Side-chain replacements in a minibinder against Salinicola proteophosphoglycan

The target is proteophosphoglycan from Salinicola, possibly a single domain of it: MKLDTLFQQFDGQTIPPLEQWDPPSCGDMDLVIMANGDWVHEGTPIRRPALVSLLSRVLRREADGDYFLVTPGEKLRIRVEDLPLLVTDADPVGADWMATTACGDRVVLDGAHRLSLSLTPGGESLPALPIRHGLQARLHRNLFYRWVETAEQDGDEIGLWSGGIWHCLGRTDDVTP

The starting binder is: DFDKPFYNSKFGRMVLYALLYLFEEKLGDDFEELKKLVEEFLEAAPSMSPEEFEKSFDKLMEKFKEVLEKAEQ

Backbone model:
């Protein structure tokens, strides 16, 4: 039986209690999460979405800003070009929005998952969505532009309402309708 | 793509341990046995012939499958 078969049996929403694990650092792994969402190991993209999803569940950002893949016995530092997760879809749920990441996370935009602006490596101020364990997601450009097209204005910000709160997509000078 | 050099690497070790701990609740009482098998596999893999490697890996994967199928009853 091949390893890929096991990857397909994961519950997409199972997250281990990463905060309870305090393993020693065992150095770096040559793994880069690219801004476009690709995971690249030793220069080769991982072409198995289920493997990426599995590894994303043991990924955390620590207080110093570094990213680690973590088990109870070790942690390995990896590189992240922009943000480690990418929101690829969003669906209305009642009056709210539910975001779906490329790794299968599903969260409602609300006080616990509130958009805020942060700089990309290229110097753009774009929304980021906190997901879990210090990990944030960038919006896929197609979703961002769709939301901007229907965004409301509140002072010098444009954005949307979800979970009873305002979510900023950009400032009026930075995002041109 | 999951060959002997893969399992000798930091990446392959992380993948196997991630599998083990992500399934921990489903594995229940079988968790410690499977953890030991993973550790034994990873320790021995550098010295295995290609035939020994494939047989040992297949045994490990069959054990995962067996336990997970019982948990889904």
């Amino acid at each position: 039986m091949k390893l890929d078969t096991l990857f397909q049996q994961f519950d997409g929403q199972t997250i281990p209690p990463l905060e309870q694990w305090d393993p020693p650092s065992c150095g770096d792994m040559d793994l880069v999460i690219m801004a476009n969402g690709d995971w690249v190991h030793e220069g080769t993209p991982i072409r198995r979405p289920a493997l990426v999803s599995l590894l994303s569940r043991v990924l955390r950002r620590e207080a110093d800003g570094d990213y680690f893949l973590v088990t109870p016995g070790e942690k390995l530092r990896i590189r992240v070009e922009d943000l480690p997760l990418l929101v690829t879809d969003a669906d209305p749920v009642g009056a709210d929005w539910m975001a779906t990441t490329a790794c299968g996370d599903r969260v409602v935009l609300d006080g616990a998952h509130r958009l805020s602006l942060s700089l990309t490596p290229g110097g753009e101020s774009l929304p980021a969505l906190p997901i879990r364990h210090g990990l944030q997601a960038r919006l896929h450009r197609n979703l961002f532009y769709r939301w901007v097209e229907t965004a409301e204005q509140d002072g010098d910000e444009i954005g949307l309402w979800s979970g009873g709160i305002w979510h900023c997509l950009g400032r009026t000078d930075d995002v041109t309708p | 793509d999951f060959d002997k050099p893969f399992y000798n690497s930091k990446f392959g070790r992380m993948v196997l341990y991630a599998l083990l701990y992500l399934f921990e609740e489903k594995l229940g009482d079988d968790f410690e046995e499977l953890k030991k098998l993973v550790e034994e596999f990873l320790e021995a893999a550098p010295s295995m012939s290609p035939e020994e490697f494939e047989k040992s890996f297949d045994k490990l994967m069959e054990k995962f499958k067996e336990v997970l199928e019982k948990a889904e009853q």

Every structure and binding outcome here is computed, not measured.

Round 1. Does the binder with L to N at position 22 hold the target more or less avidly than the starting design?

Prediction: About equally. In the binder's first helix, L22 rests against target F10, P16, L54 and R57, and asparagine reaches the same residues. Its similar size may let it fill the space despite being polar. The starting design remains the running best.

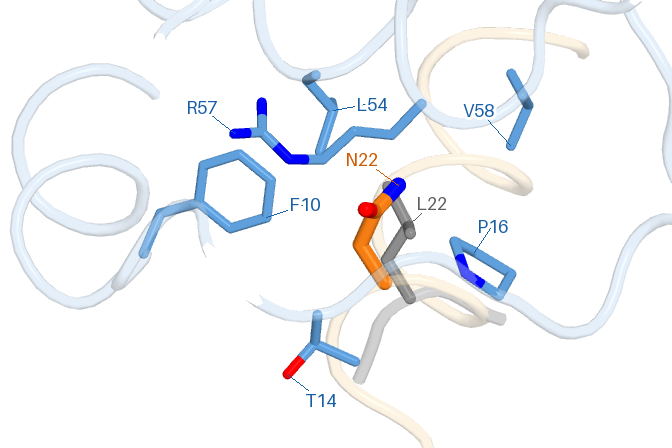
L to N at binder position 22 near target F10, P16, L54 and R57, with the old side chain gray, the new one orange and target residues blue. These views use one predicted model apiece and draw its polar contacts as dashes; a bond that most other predictions lack is treated as absent in the text.

Round 2. Does L to I at position 16 affect binding?

Prediction: It seems to: binding weakens. Binder L16, in the first helix, only grazes target L3, and isoleucine makes no lasting contact. So small a loss hardly explains the result, though isoleucine's branching near the backbone may suit the helix less well. Leucine stays.

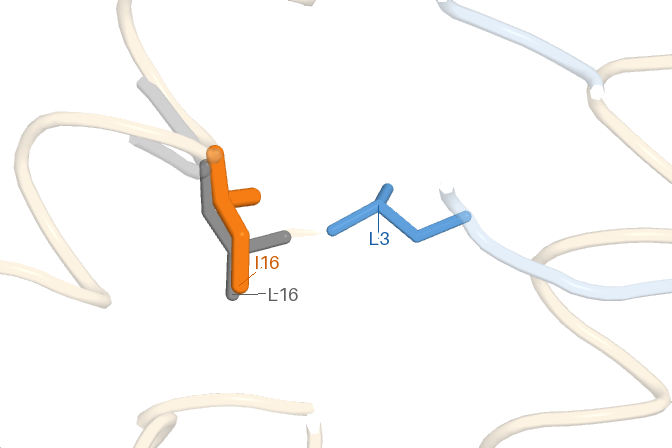
L to I at binder position 16, with target L3.

Round 3. Is Y to P at position 21 better, worse or the same for binding?

Prediction: Much worse. Binder Y21 lays its ring against target W21 and P72. With proline, the binder shifts, this position meets target T14 and P16 instead, and binder M61 leaves target L3. Proline lacks both the aromatic surface and the backbone NH that a helix uses for hydrogen bonding, and either loss could matter. Tyrosine stays.

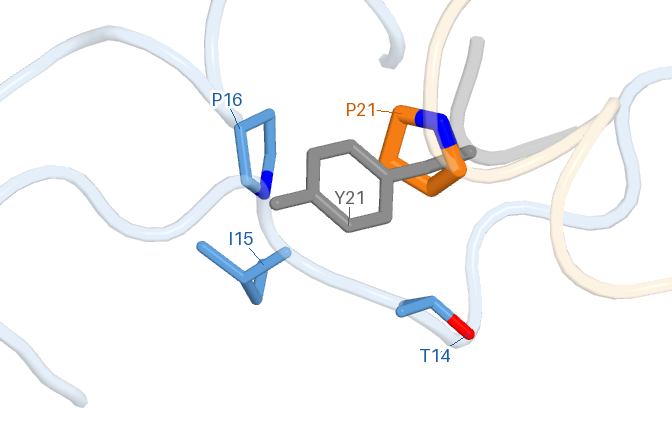
Y to P at binder position 21, with target T14, I15 and P16.

Round 4. Would K to Q at position 10 hurt how the binder sticks?

Prediction: No, it should help. Binder K10, early in the first helix, hydrogen bonds to the target backbone at C26 and D28 and leans on target L76. Glutamine gives up the C26 bond, keeps the other contacts and adds packing on target M29. A neutral amide may suit this partly greasy spot because it can bond to backbone without burying a charge. Q10 joins the running best.

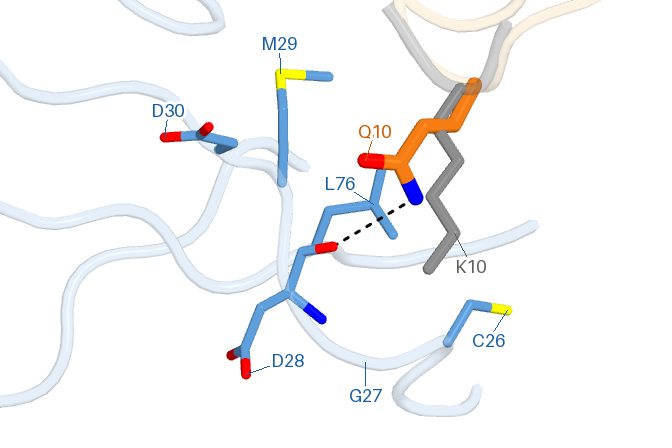
K to Q at binder position 10, with target C26, D28, M29 and L76.

Round 5. With F to H at position 11, does the binder hold on more or less avidly than the running best?

Prediction: Far less avidly. Binder F11 sits among target M29, H41, I46, L51 and L55, a largely hydrophobic pocket. Histidine keeps M29 and H41, even hydrogen bonding to the latter, but loses the isoleucine and leucines. Binder Q10 also loses its bond to target D28. The new polar contact apparently cannot repay the lost packing, and phenylalanine is kept.

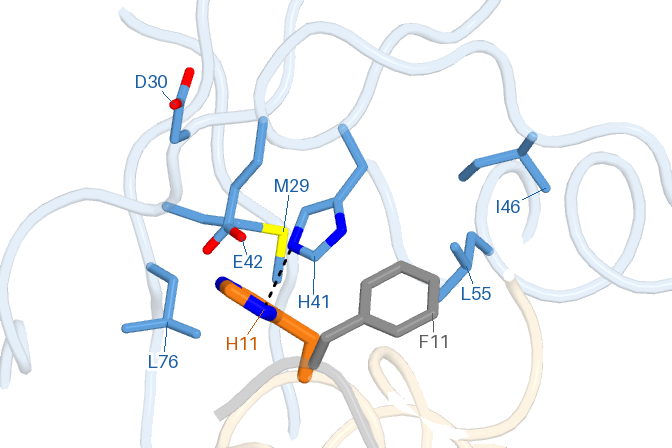
F to H at binder position 11, with target M29, H41, I46 and L55.

Round 6. Does K to R at position 70 make a difference to binding?

Prediction: It doesn't appear to. Neither side chain, near the end of the binder's third helix, touches the target consistently, and the positive charge is preserved. Minor contact changes elsewhere have no evident net effect. The running best is unchanged.

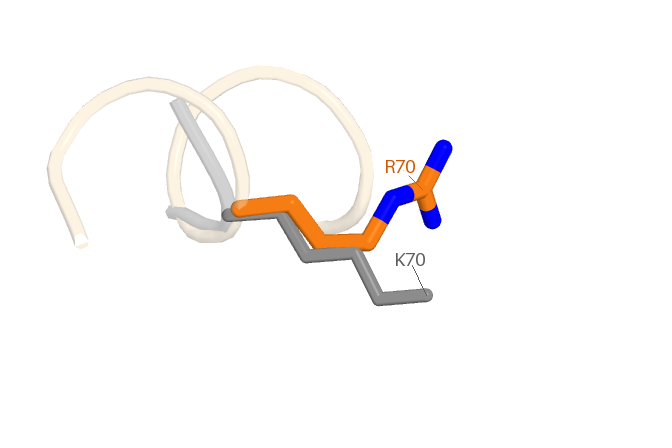
K to R at binder position 70, with no target residue close enough to draw.

Round 7. How does P to H at position 5 compare with the running best?

Prediction: It binds better. P5, in the binder's opening loop, has no stable target contact. Histidine packs against target H41, T44 and I46, and hydrogen bonds to H41 and the backbone of T44 and P45. Nearby, binder D1 gains a backbone hydrogen bond to target R48, and binder D3 forms a salt bridge with that arginine. A ring that can both pack and hydrogen bond seems well matched to this mixed surface, and removing proline may also let the loop settle. H5 is carried forward.

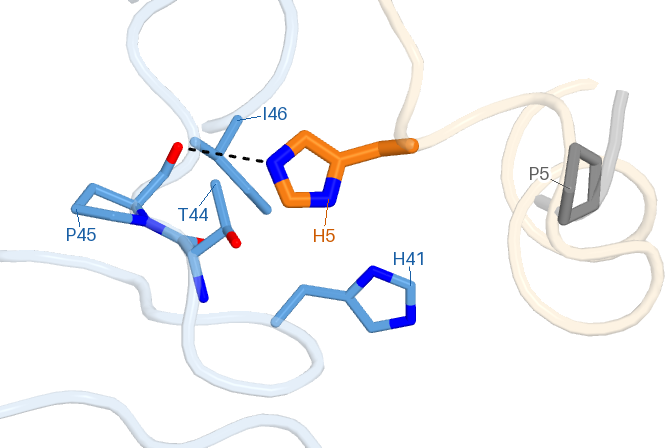
P to H at binder position 5, with target H41, T44, P45 and I46.

Round 8. Would V to K at position 15, together with Y to M at position 21, hurt binding?

Prediction: Yes, badly. Binder V15 nestles against target L51 and L55, while binder Y21 covers target W21 and P72. The variant cannot be placed reliably on the target, so its contacts are unknown. Forcing a charge among leucines is a plausible cause, but the tyrosine ring disappears too, and the effects cannot be separated. Neither replacement is kept.

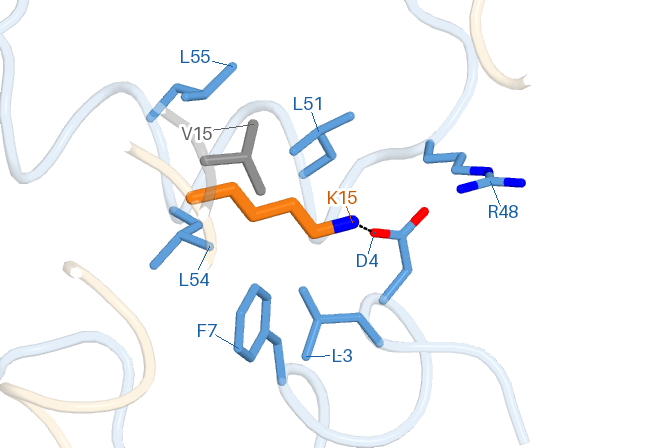
V to K at binder position 15, with target L3, F7, L51, L54 and L55.

Round 9. Do R to L at position 13 and F to L at position 57 make binding more or less avid?

Prediction: Much less avid. Arginine and leucine at binder position 13 both merely brush target E74. In the third helix, binder F57 packs against target M1 and L3, which the smaller leucine fails to reach. Binder M14 also loses target M29 and E74. The missing ring may loosen the grip on the target's N-terminus, though the missing charge near E74 could contribute. Both replacements are dropped.

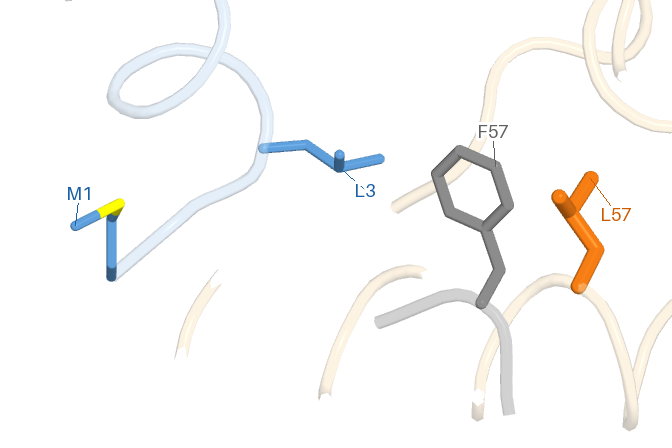
F to L at binder position 57, with target M1 and L3.

Round 10. Is binding affected by D to G at position 1 combined with A to W at position 18?

Prediction: It seems so: binding weakens sharply. Glycine loses the backbone hydrogen bond from binder D1 to target R48. Binder A18 fits against target L54 and V58, whereas tryptophan reaches L55, V58, L69 and T71 and bonds to the V70 backbone. The binder moves, and its H5 loses target H41 and T44. The bulky ring may gain local contacts by displacing the rest, although glycine could also unsettle the loop. The running best stands.

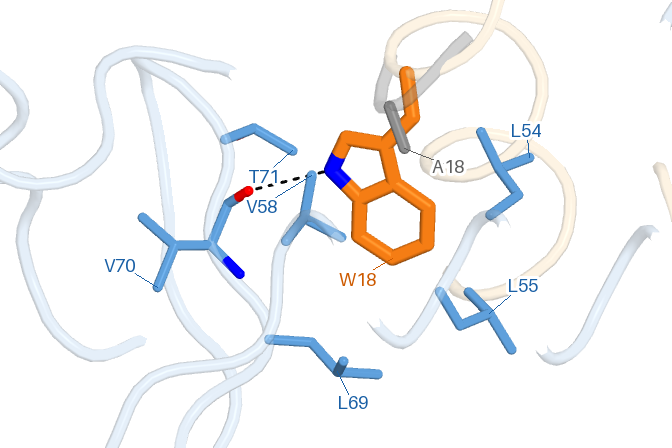
A to W at binder position 18, with target L54, L55, V58, L69, V70 and T71.

Round 11. Is Y to F at position 17 better, worse or the same?

Prediction: About the same. Both rings pack from the binder's first helix onto target T71, suggesting that the hydroxyl contributes little. Tyrosine is retained.

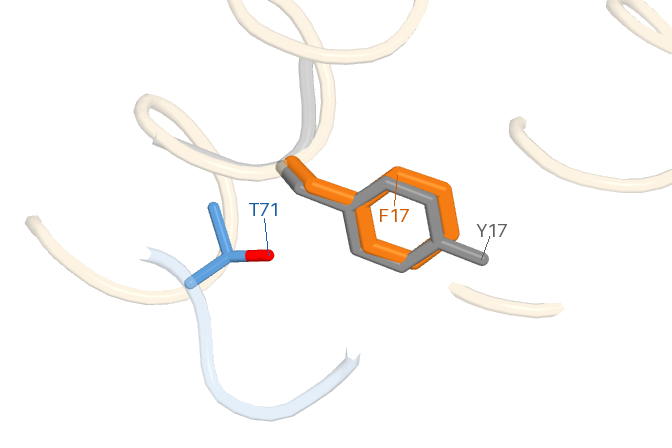
Y to F at binder position 17, with target T71.

Round 12. Would D to P at position 3 harm the binder's hold?

Prediction: Yes, greatly. Binder D3 packs against target R48 and pairs with its charge, while proline makes no persistent contact. Binder F2 picks up target L3, F7 and R48, but binder H5 loses target H41 and T44. Removing the salt bridge and constraining the backbone probably rearranges the loop at the histidine's expense. Aspartate stays.

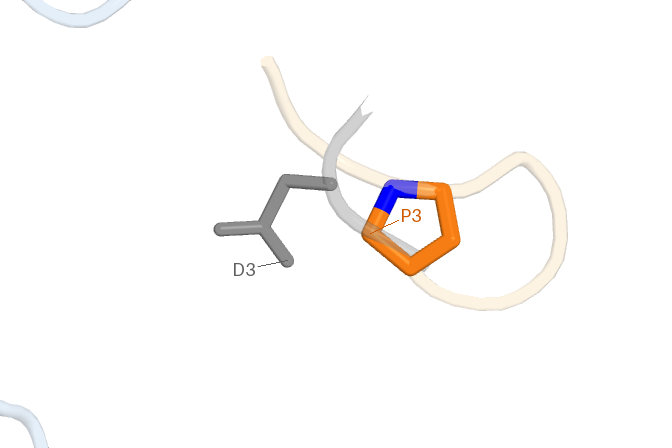
D to P at binder position 3, with no target residue close enough to draw.

Round 13. Does the variant with L to Q at position 22 bind more or less avidly?

Prediction: Far less avidly. Binder L22 now touches target F7, P16, L54 and R57. Glutamine keeps only L54 of these, turning toward target F10 and T14 and bonding to the T14 backbone. Binder M14 and F57 lose contacts too. Asparagine was tolerated in the starting design, so polarity alone is an unlikely explanation; glutamine's extra length, or the changed background, may matter. Leucine is kept.

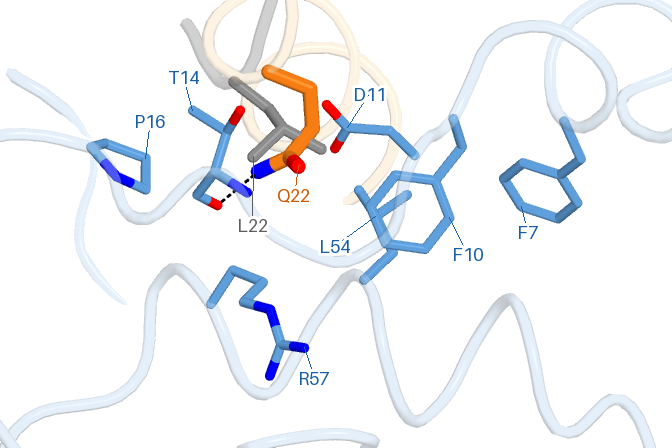
L to Q at binder position 22, with target F7, F10, T14, P16, L54 and R57.

Round 14. Do L to V at position 22 and K to I at position 65 change binding?

Prediction: They seem to: binding improves. Binder V22 keeps target P16, L54 and R57, trades F7 for Q13, and hydrogen bonds through its backbone to target T14. In the third helix, binder K65 only skims target L6, Q9 and F10, whereas isoleucine packs on T5, L6 and F10. The shorter valine may let the backbones approach while isoleucine covers a greasy face of the target's first helix. The gain belongs to the pair, and both enter the running best.

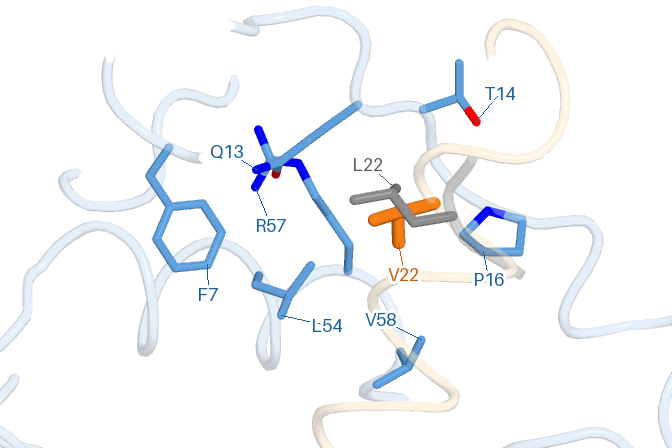
L to V at binder position 22, with target Q13, T14, P16, L54 and R57.

Round 15. Is the binder better, worse or the same with F to V at position 11 and E to V at position 72?

Prediction: Much worse. Like histidine before it, valine at binder position 11 touches target M29 and H41 but misses I46, L51 and L55. At the binder's far end, V72 loses the contact E72 makes with target F10. An underfilled pocket is the likelier cause given round 5, though this pair cannot establish that. Neither is adopted.

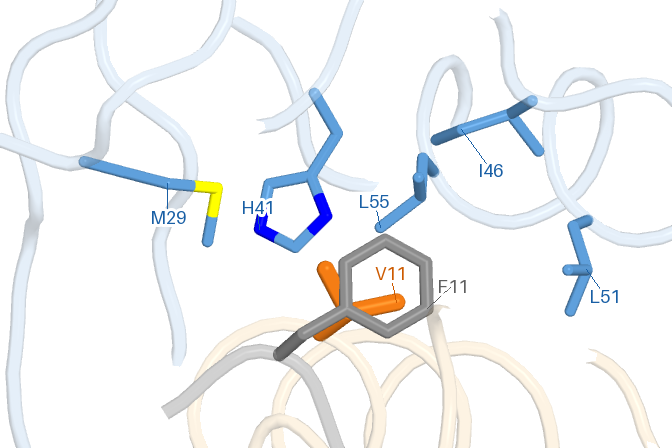
F to V at binder position 11, with target M29, H41, I46, L51 and L55.

Round 16. Would L to F at position 68 hurt binding?

Prediction: No, there is likely no real effect. Binder L68, in the third helix, touches target L6 and F10, and phenylalanine keeps only L6. This edge of the interface seems to accept a larger hydrophobic group without rewarding it. Leucine remains.

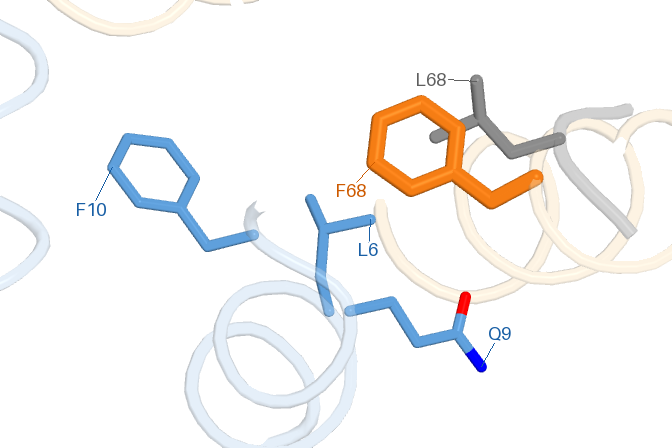
L to F at binder position 68, with target L6, Q9 and F10.

Round 17. With F to H at position 6 and E to S at position 72, is binding more or less avid?

Prediction: Less avid. Binder F6, in the opening loop, packs on target M1, L3 and L51. Histidine instead meets target H41, T44, P45 and I46, the patch that binder H5 occupies in the running best, while binder F2 and D3 lose target M1. Serine at binder position 72 scarcely reaches target F10, which glutamate packs against. The rearranged loop may sacrifice useful hydrophobic contact, but either replacement could be responsible. Both are dropped.

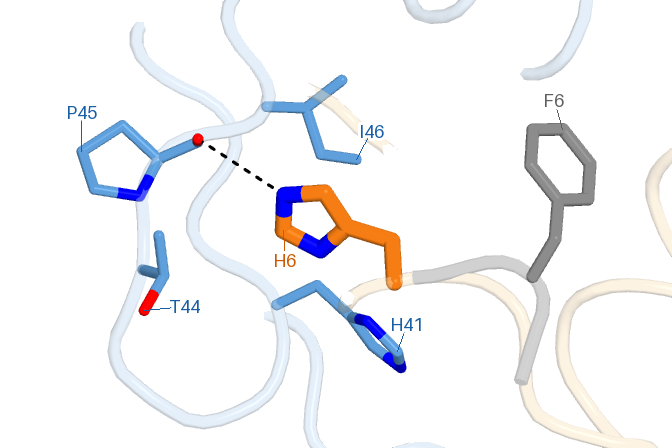
F to H at binder position 6, with target H41, T44, P45 and I46.

The best design overall comes from round 14. It carries P to H at position 5, K to Q at position 10, L to V at position 22 and K to I at position 65, and is predicted to bind far better than the start, with a confidently modelled interface.

Its sequence is: DFDKHFYNSQFGRMVLYALLYVFEEKLGDDFEELKKLVEEFLEAAPSMSPEEFEKSFDKLMEKFIEVLEKAEQ

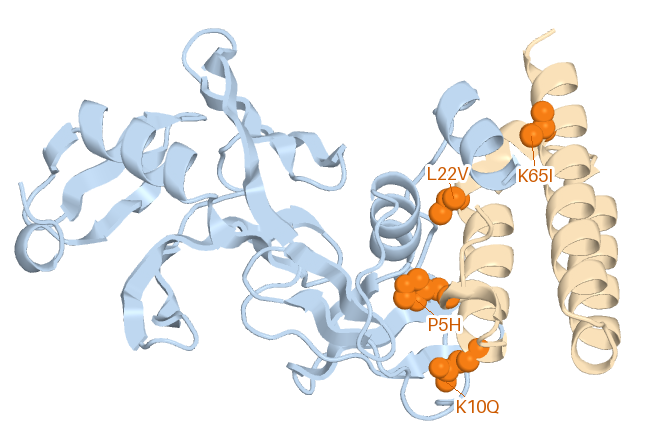
The final complex, with the target pale blue, the binder pale orange and side chains that differ from the start as orange spheres.

Against this target, the predictions favor a first helix with a large hydrophobic ring at binder position 11, filling the pocket of target M29, H41, I46, L51 and L55. The favored design also keeps L16, small nonpolar side chains at positions 15 and 18, and aromatic rings at 17 and 21. A compact residue at position 22 and a hydrophobic one at 65 do well together, while binder F6, F57, M61 and L68 cover the target's N-terminal stretch.

Polar groups are favored where they have specific partners: glutamine at binder position 10 for the target D28 backbone, histidine at 5 for target H41 and P45, and aspartate at 3 for target R48. The predictions argue against a smaller or polar residue at binder position 11, proline at 3 or 21, and glutamine at 22. On the weaker evidence of paired replacements, they also discourage charge at position 15, bulk at 18 and loss of phenylalanine at 6 or 57.